Tuning a nanobody against a DUF7736 domain

The surface this nanobody covers on its target, a DUF7736 domain-containing protein, is a patchwork of helices and loops. It offers phenylalanine, proline, methionine and alanine side chains, along with polar ones such as histidine and glutamate.

Target sequence: MTREEAVKLAESKWYETQTAEEIVAFQLYEERLCMPFPLFHKAVEEALGRPVYTHEFAGVENLRQEFEAMRKGN

Starting nanobody: EVQLAESGGGLVEPGGSLRLSCAASGRGFSEYYLGWGRQAPGKQRELVATIDPDGIEYYVDSVKGRFTISRDNAKNTVYLQMNSLKPEDTAVYYCNALRISGGFDMYNSWGQGTQVTVSS

Structure prediction before any mutation:
Amino acid sequence: MTREEAVKLAESKWYETQTAEEIVAFQLYEERLCMPFPLFHKAVEEALGRPVYTHEFAGVENLRQEFEAMRKGN
Amino acid sequence: EVQLAESGGGLVEPGGSLRLSCAASGRGFSEYYLGWGRQAPGKQRELVATIDPDGIEYYVDSVKGRFTISRDNAKNTVYLQMNSLKPEDTAVYYCNALRISGGFDMYNSWGQGTQVTVSS
């Protein structure tokens, strides 16, 4: 999505009514942040059930793979 | 937006060494989480080494003790010293820059890649 679209979505505060899993299912697959990074970071840690270093966000493909594996295990 | 240019790849025998360099353009280099990823044929790209803005290094187990990442903020350059190379290290190596600033800014950039081939 465009930067303008991402800002508009973030301003809606869509994430305030979502679970960590719902946040990650959307935001981890978008190139542009549509929410504050600290809240996204926390949602990823909650969804994966482990601490996540900031540098791990460079390897989004690995985070996606881990998230999808966790969803299957539930 | 940062632009990244890798160099230093090539063909090397098992047990050999290579030093990769990545020149970054743009502002704020000292604020970046820098790293190297690699992608072998038919595999997903994996992040193998990172260095954060404070100089803290992280390595995946398969390269610990053999690879060393470093950064030179004065030259806007990140390096990967690769020692004791093995055939399984054969891959395209990509430079990475991740910047996270307050609010909604997260920029994750990858270079074009440099081929490393370890073969006798």

None of these binders has been made or tested; the structures and binding effects are all computed. Each variant builds on the running best, initially the starting nanobody. Numbering is sequential along each chain and follows no antibody scheme.

The binder's CDR3 loop rests Leu98 against target His55, Phe57 and Ala58, and Phe104 against target Ala10, Met35 and Pro36. Do L98Y and F104V help or hurt binding?

Prediction: They hurt badly, and no reliable binding pose emerges. Burying a hydroxyl at 98, shrinking the side chain at 104, or both could be responsible.

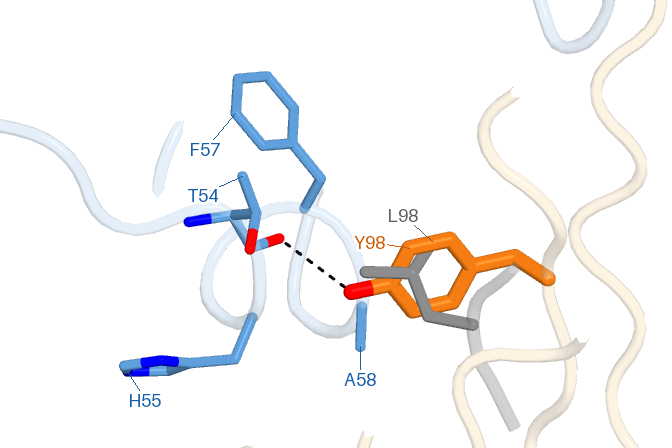
L98Y beside target Thr54, His55, Phe57 and Ala58, with the old side chain gray, the new one orange and target residues blue. Throughout, dashed lines are the polar contacts of just the one model drawn; the text goes by what most predictions agree on, which may be fewer bonds.

Binder Gly103 forms a backbone-to-backbone hydrogen bond with target Phe37, while its neighbour Phe104 covers target Ala10, Met35 and Pro36. Would a G103E, F104L variant bind better or worse than the running best?

Prediction: Better, and both mutations carry forward. Glu103 keeps the hydrogen bond and adds packing against target Pro36, while Leu104 covers the same patch as before. The gain may reflect that extra packing or a neater fit for leucine.

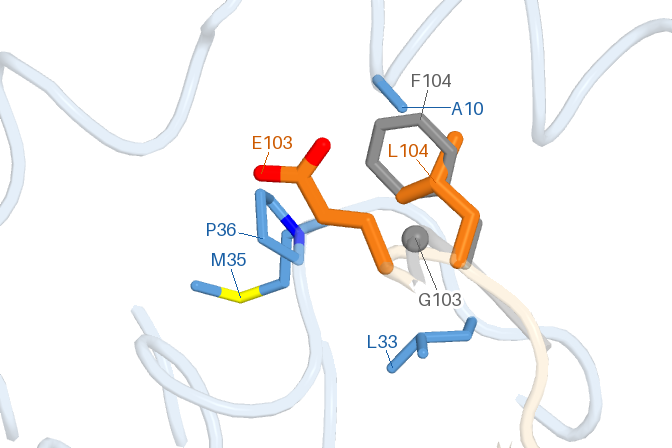
G103E and F104L with target Ala10, Leu33, Met35 and Pro36.

Binder Ile56, in CDR2, has no consistent target contact, and Asp105, in CDR3, only grazes target Leu33. Are I56K and D105Y good or bad for binding?

Prediction: Good, and both join the running best. Lys56 still has no regular partner, and Tyr105 merely brushes target Arg3 and Leu33, so the contacts do not explain the gain.

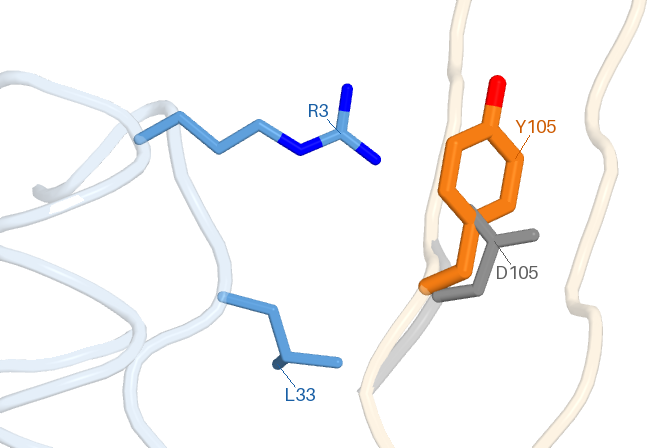
D105Y near target Arg3 and Leu33.

Binder Glu103 touches target Pro36 and bonds to Phe37. Further along CDR3, Asn108 sits against target Ala58 and hydrogen-bonds to its backbone. What effect do E103M and N108W have on binding?

Prediction: Strongly unfavourable, with no dependable pose. Tryptophan may be too bulky to replace asparagine's small, hydrogen-bonding amide, though E103M could contribute.

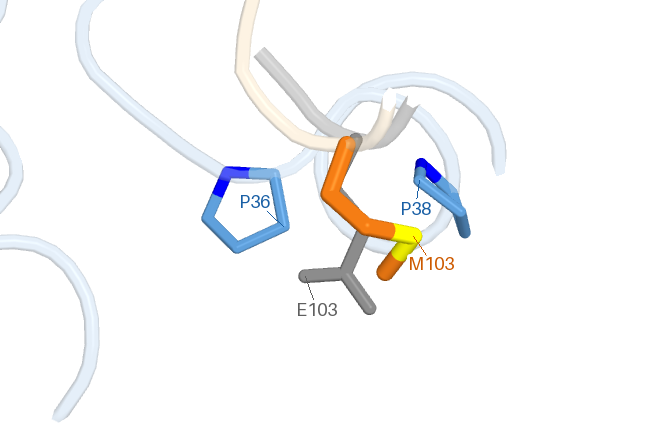
E103M alongside target Pro36 and Pro38.

Binder Leu104 lies on target Ala10, Met35 and Pro36, and Tyr105 skims target Arg3 and Leu33. Do the reversions L104F and Y105D help or hurt binding?

Prediction: They hurt. Phe104 meets the same residues and Asp105 grazes target Leu33. Elsewhere, binder Tyr58 picks up target Tyr53, but binder Gln44, Arg45 and Trp110 lose hydrogen bonds to the target, suggesting that the nanobody sits differently.

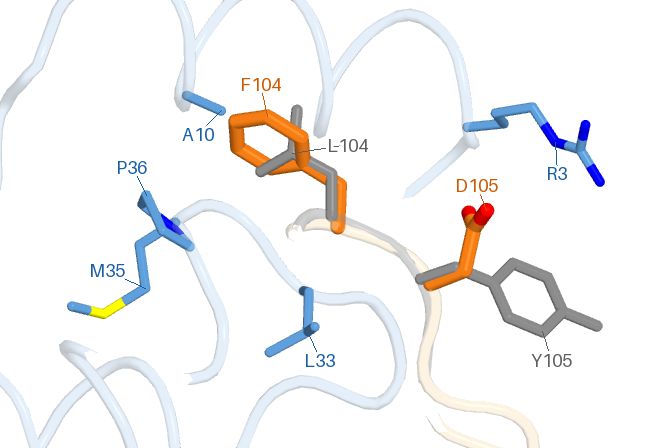
L104F and Y105D with target Arg3, Ala10, Leu33, Met35 and Pro36.

In CDR3, Ile100 leans on target Phe37, and Asn108 holds the backbone of target Ala58. Would an I100Y, N108G variant bind better or worse than the running best?

Prediction: Far worse, and the nanobody cannot be placed with confidence. Glycine has no side chain to offer target Ala58, and tyrosine may fit poorly at 100.

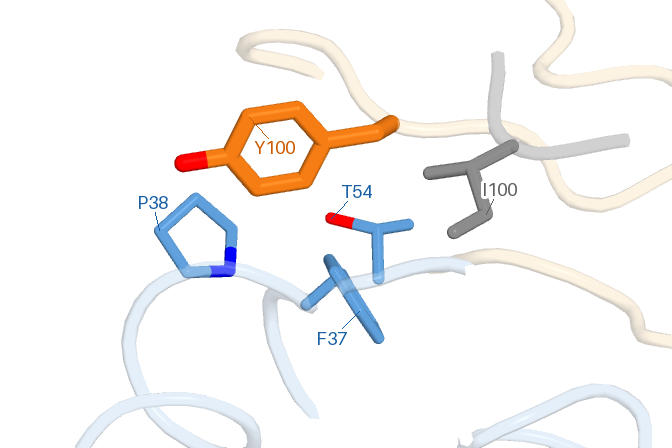
I100Y beside target Phe37, Pro38 and Thr54.

Binder Tyr33, in CDR1, contacts target Thr54 and His55, while Asn108 bonds to target Ala58. Are Y33V and N108S good or bad for binding?

Prediction: Very bad, with no convincing pose. Serine is polar but may be too short to reach the target backbone, and valine lacks tyrosine's broad ring. Either loss could matter.

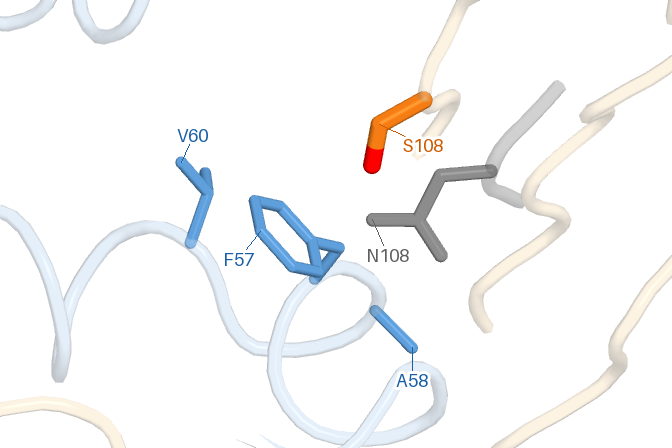
N108S near target Phe57, Ala58 and Val60.

Binder Glu103 and Leu104 together cover target Ala10 and Met35 through Phe37, with Tyr105 lightly touching target Arg3 and Leu33. How do E103G, L104F and Y105D affect binding?

Prediction: Unfavourably. Gly103 keeps the backbone bond but gives up target Pro36, Phe104 covers the usual patch, and binder Arg45 loses its hydrogen bond to target Asn62. Asp105 gains a salt bridge to target Arg3 and binder Tyr58 reaches target Tyr53, apparently without making up the difference.

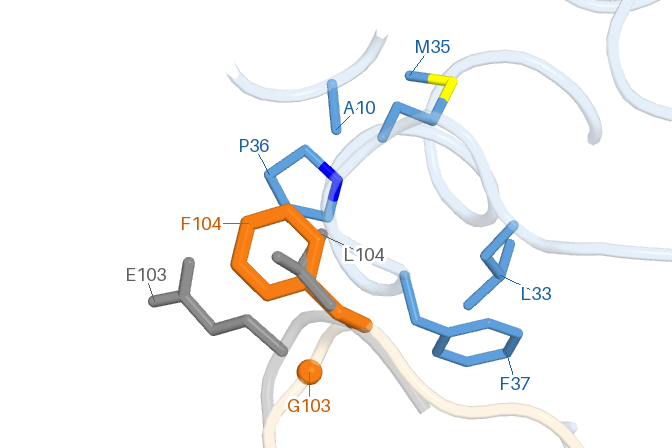
E103G and L104F with target Ala10, Leu33, Met35, Pro36 and Phe37.

Binder Glu103 and Leu104 both touch target Pro36, with the leucine extending to target Ala10 and Met35. Do E103F and L104W help or hurt binding?

Prediction: They hurt. Phe103 keeps the backbone bond but trades target Pro36 for Pro38, and Trp104 retains leucine's partners. Binder Tyr58 and Ile100 gain packing, while Trp110 loses its hydrogen bond to target Ala58. The larger rings may nudge the binder into a poorer fit.

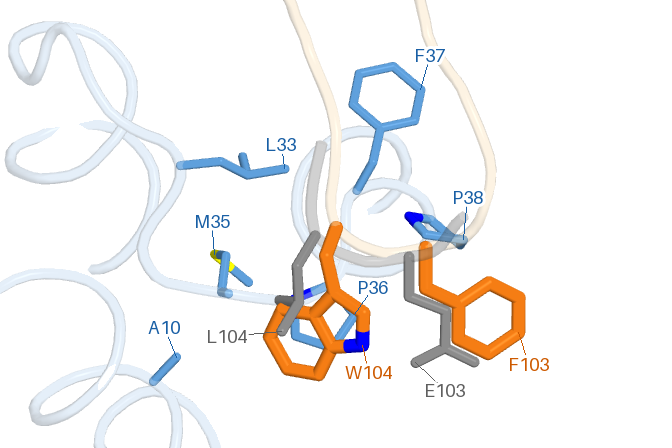
E103F and L104W with target Ala10, Leu33 and Met35 through Pro38.

Binder Thr50, in CDR2, touches target His55, and Ile100 meets target Phe37. Would a T50P, I100Y variant bind better or worse than the running best?

Prediction: Far worse. Both contacts survive, Tyr100 adds target Thr54, and some packing appears elsewhere. However, binder Arg45 and Gln44 lose their salt bridge and hydrogen bond to target Glu61, and Glu103 leaves target Pro36. Proline's constrained backbone or tyrosine's bulk may shift the interface.

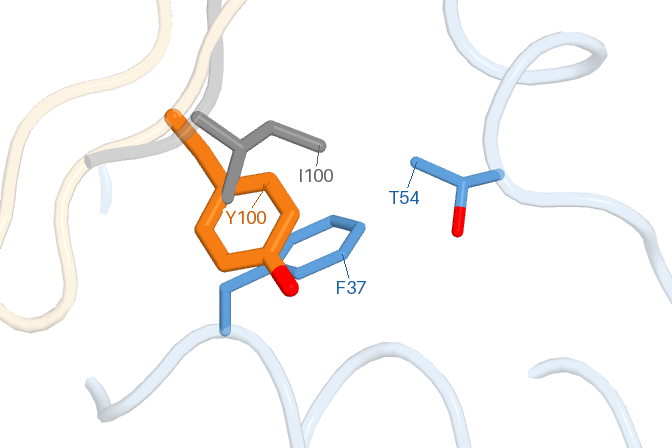
I100Y with target Phe37 and Thr54.

Binder Leu98 spans target His55, Phe57 and Ala58, while Tyr105 brushes target Arg3 and Leu33. Are L98T and Y105F good or bad for binding?

Prediction: Very bad. Thr98 keeps target Ala58 and bonds to the backbone of Gly59, but loses His55 and Phe57. Phe105 grazes target Leu33, the framework contacts rearrange, and Leu104 slips off target Pro36. The new hydrogen bond probably cannot repay the lost hydrophobic packing.

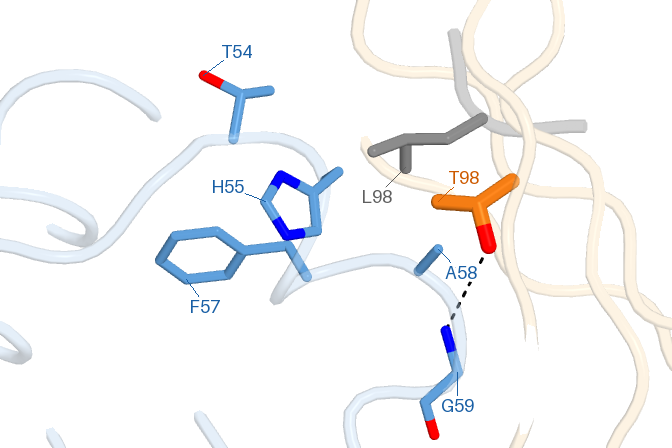
L98T among target Thr54, His55, Phe57, Ala58 and Gly59.

Binder Thr50 touches target His55, Leu98 covers target His55, Phe57 and Ala58, and Ile100 meets target Phe37. What effect do T50S, L98F and I100L have on binding?

Prediction: Favourable, and all three carry forward. Ser50 and Leu100 keep the old partners, and Phe98 rests on target Phe57 and Ala58. Binder Leu47 gains packing on target Gly59 and a backbone hydrogen bond to Asn62, and Glu103 adds target Pro38, although binder Gln44, Arg45 and Trp110 lose hydrogen bonds. Aromatic packing at 98 is a plausible benefit, but no mutation can be credited alone.

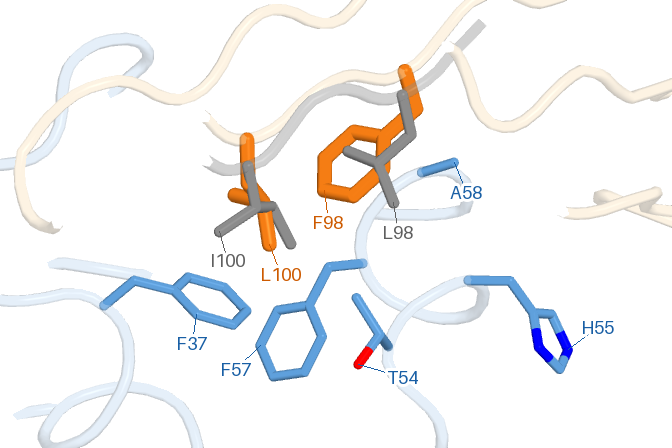
L98F and I100L with target Phe37, Thr54, His55, Phe57 and Ala58.

Binder Leu100 sits on target Phe37, Tyr105 skims target Leu33, and Asn108 bonds to target Ala58. Do L100M, Y105D and N108W help or hurt binding?

Prediction: They hurt severely, leaving no trustworthy pose. Suspicion again falls on tryptophan's bulk at 108, though the accompanying mutations cloud the picture.

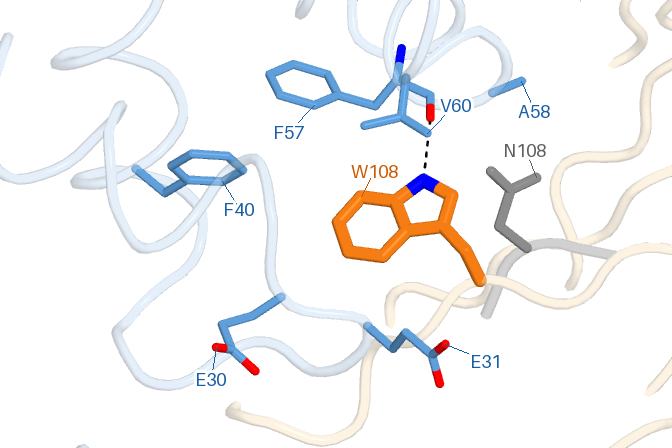
N108W among target Glu30, Glu31, Phe40, Phe57, Ala58 and Val60.

Binder Phe98 presses against target Phe57 and Ala58, and Asn108 engages that same alanine. Would an F98N, N108Y variant bind better or worse than the running best?

Prediction: Far worse, with no well-defined complex. The pair likely mismatches this surface, putting a small polar group on a hydrophobic patch and a large ring where an amide fits.

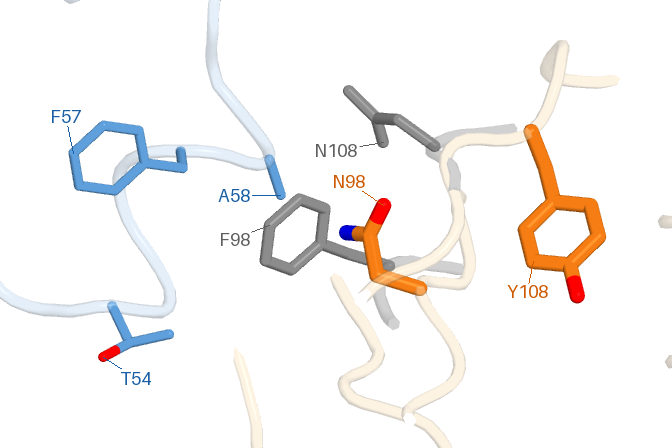
F98N and N108Y laid onto the running best's pose, near target Thr54, Phe57 and Ala58.

Binder Tyr58, in CDR2, contacts target Tyr53 and His55. In CDR3, Phe98 covers target Phe57 and Ala58, and Glu103 lies along target Pro36 through Pro38. Are Y58N, F98V and E103Y good or bad for binding?

Prediction: Very bad, and the nanobody's placement becomes uncertain. Removing the rings at binder positions 58 and 98 probably strips away packing, while tyrosine may crowd position 103.

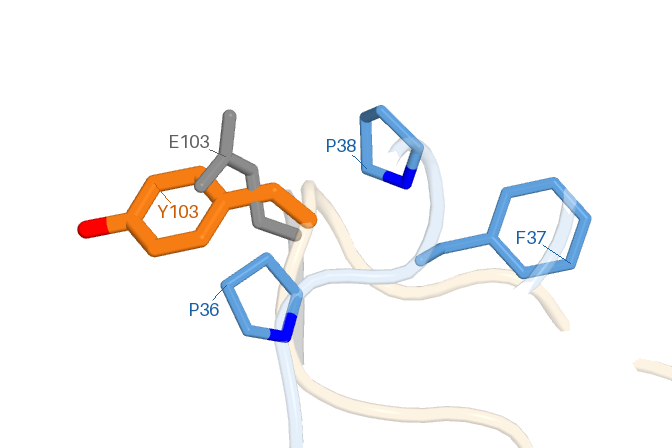
E103Y beside target Pro36, Phe37 and Pro38.

Binder Tyr33 rests on target Thr54 and His55, and Leu104 on target Ala10, Met35 and Pro36. How do Y33R and L104M affect binding?

Prediction: Unfavourably. Arg33 retains only target His55, Met104 loses target Ala10, and binder Leu47 comes off target Ala58. These flexible side chains may cover the surface less snugly.

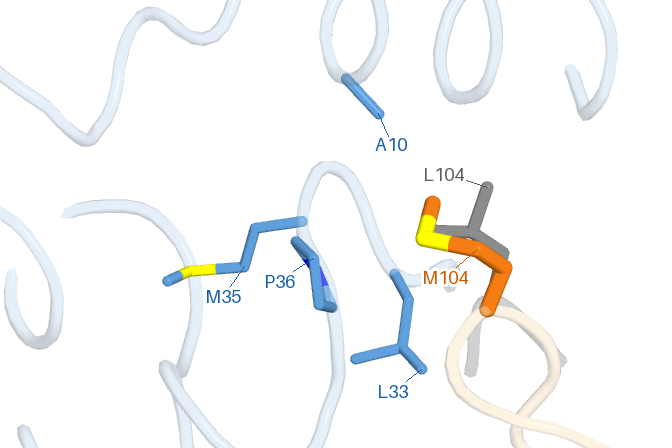
L104M with target Ala10, Leu33, Met35 and Pro36.

Binder Phe98 meets target Phe57 and Ala58, and Leu100 meets target Phe37. Do F98Y and L100G help or hurt binding?

Prediction: They hurt greatly, and no credible pose is found. Glycine removes the side chain facing target Phe37, and tyrosine's hydroxyl may be costly to bury at 98.

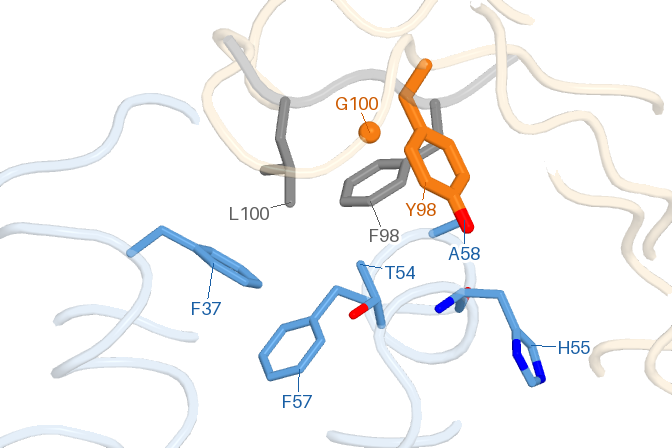
F98Y and L100G laid onto the running best's pose, near target Phe37, Thr54, His55, Phe57 and Ala58.

The best design overall combines T50S, I56K, L98F, I100L, G103E, F104L and D105Y. It is predicted to bind far better than the starting nanobody, with a confidently modelled interface.

Final sequence: EVQLAESGGGLVEPGGSLRLSCAASGRGFSEYYLGWGRQAPGKQRELVASIDPDGKEYYVDSVKGRFTISRDNAKNTVYLQMNSLKPEDTAVYYCNAFRLSGELYMYNSWGQGTQVTVSS

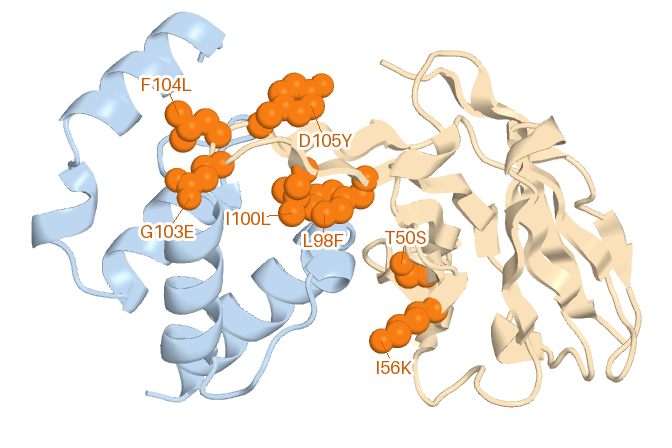
The final complex, with the target pale blue, the binder pale orange and side chains that differ from the start as orange spheres.

So what does this target want? The predictions favour a CDR3 with hydrophobic side chains of the right size: phenylalanine at 98 against target Phe57 and Ala58, leucine at 100 against target Phe37, and leucine at 104 over target Ala10, Met35 and Pro36. Binder Met106, never varied, adds packing on target Leu33 and Phe37. They also favour Glu103, which touches target Pro36 and Pro38 while its backbone bonds to Phe37, and Asn108, which bonds to the backbone of target Ala58.

Around that loop, the modelled binder surrounds target His55 with the rings of Tyr33 and Tyr58 and the small Ser50. Its framework contributes too, with positively charged Arg45 pairing with target Glu61 and Leu47 covering target Ala58 and Gly59. Binder Lys56 and Tyr105 are favoured as a pair, for no evident structural reason.

The predictions argue most consistently against replacing binder Asn108, since every variant that does so lacks a reliable pose. They also discourage small or polar residues at 98, tyrosine included, along with tyrosine or glycine at 100, aromatic rings at 103 and 104, proline at 50, and removal of the tyrosines around target His55. Because every variant changes several residues, these preferences remain inferences, but together they favour close hydrophobic fit and hydrogen bonds to the backbones of target Phe37 and Ala58 over sheer side-chain bulk.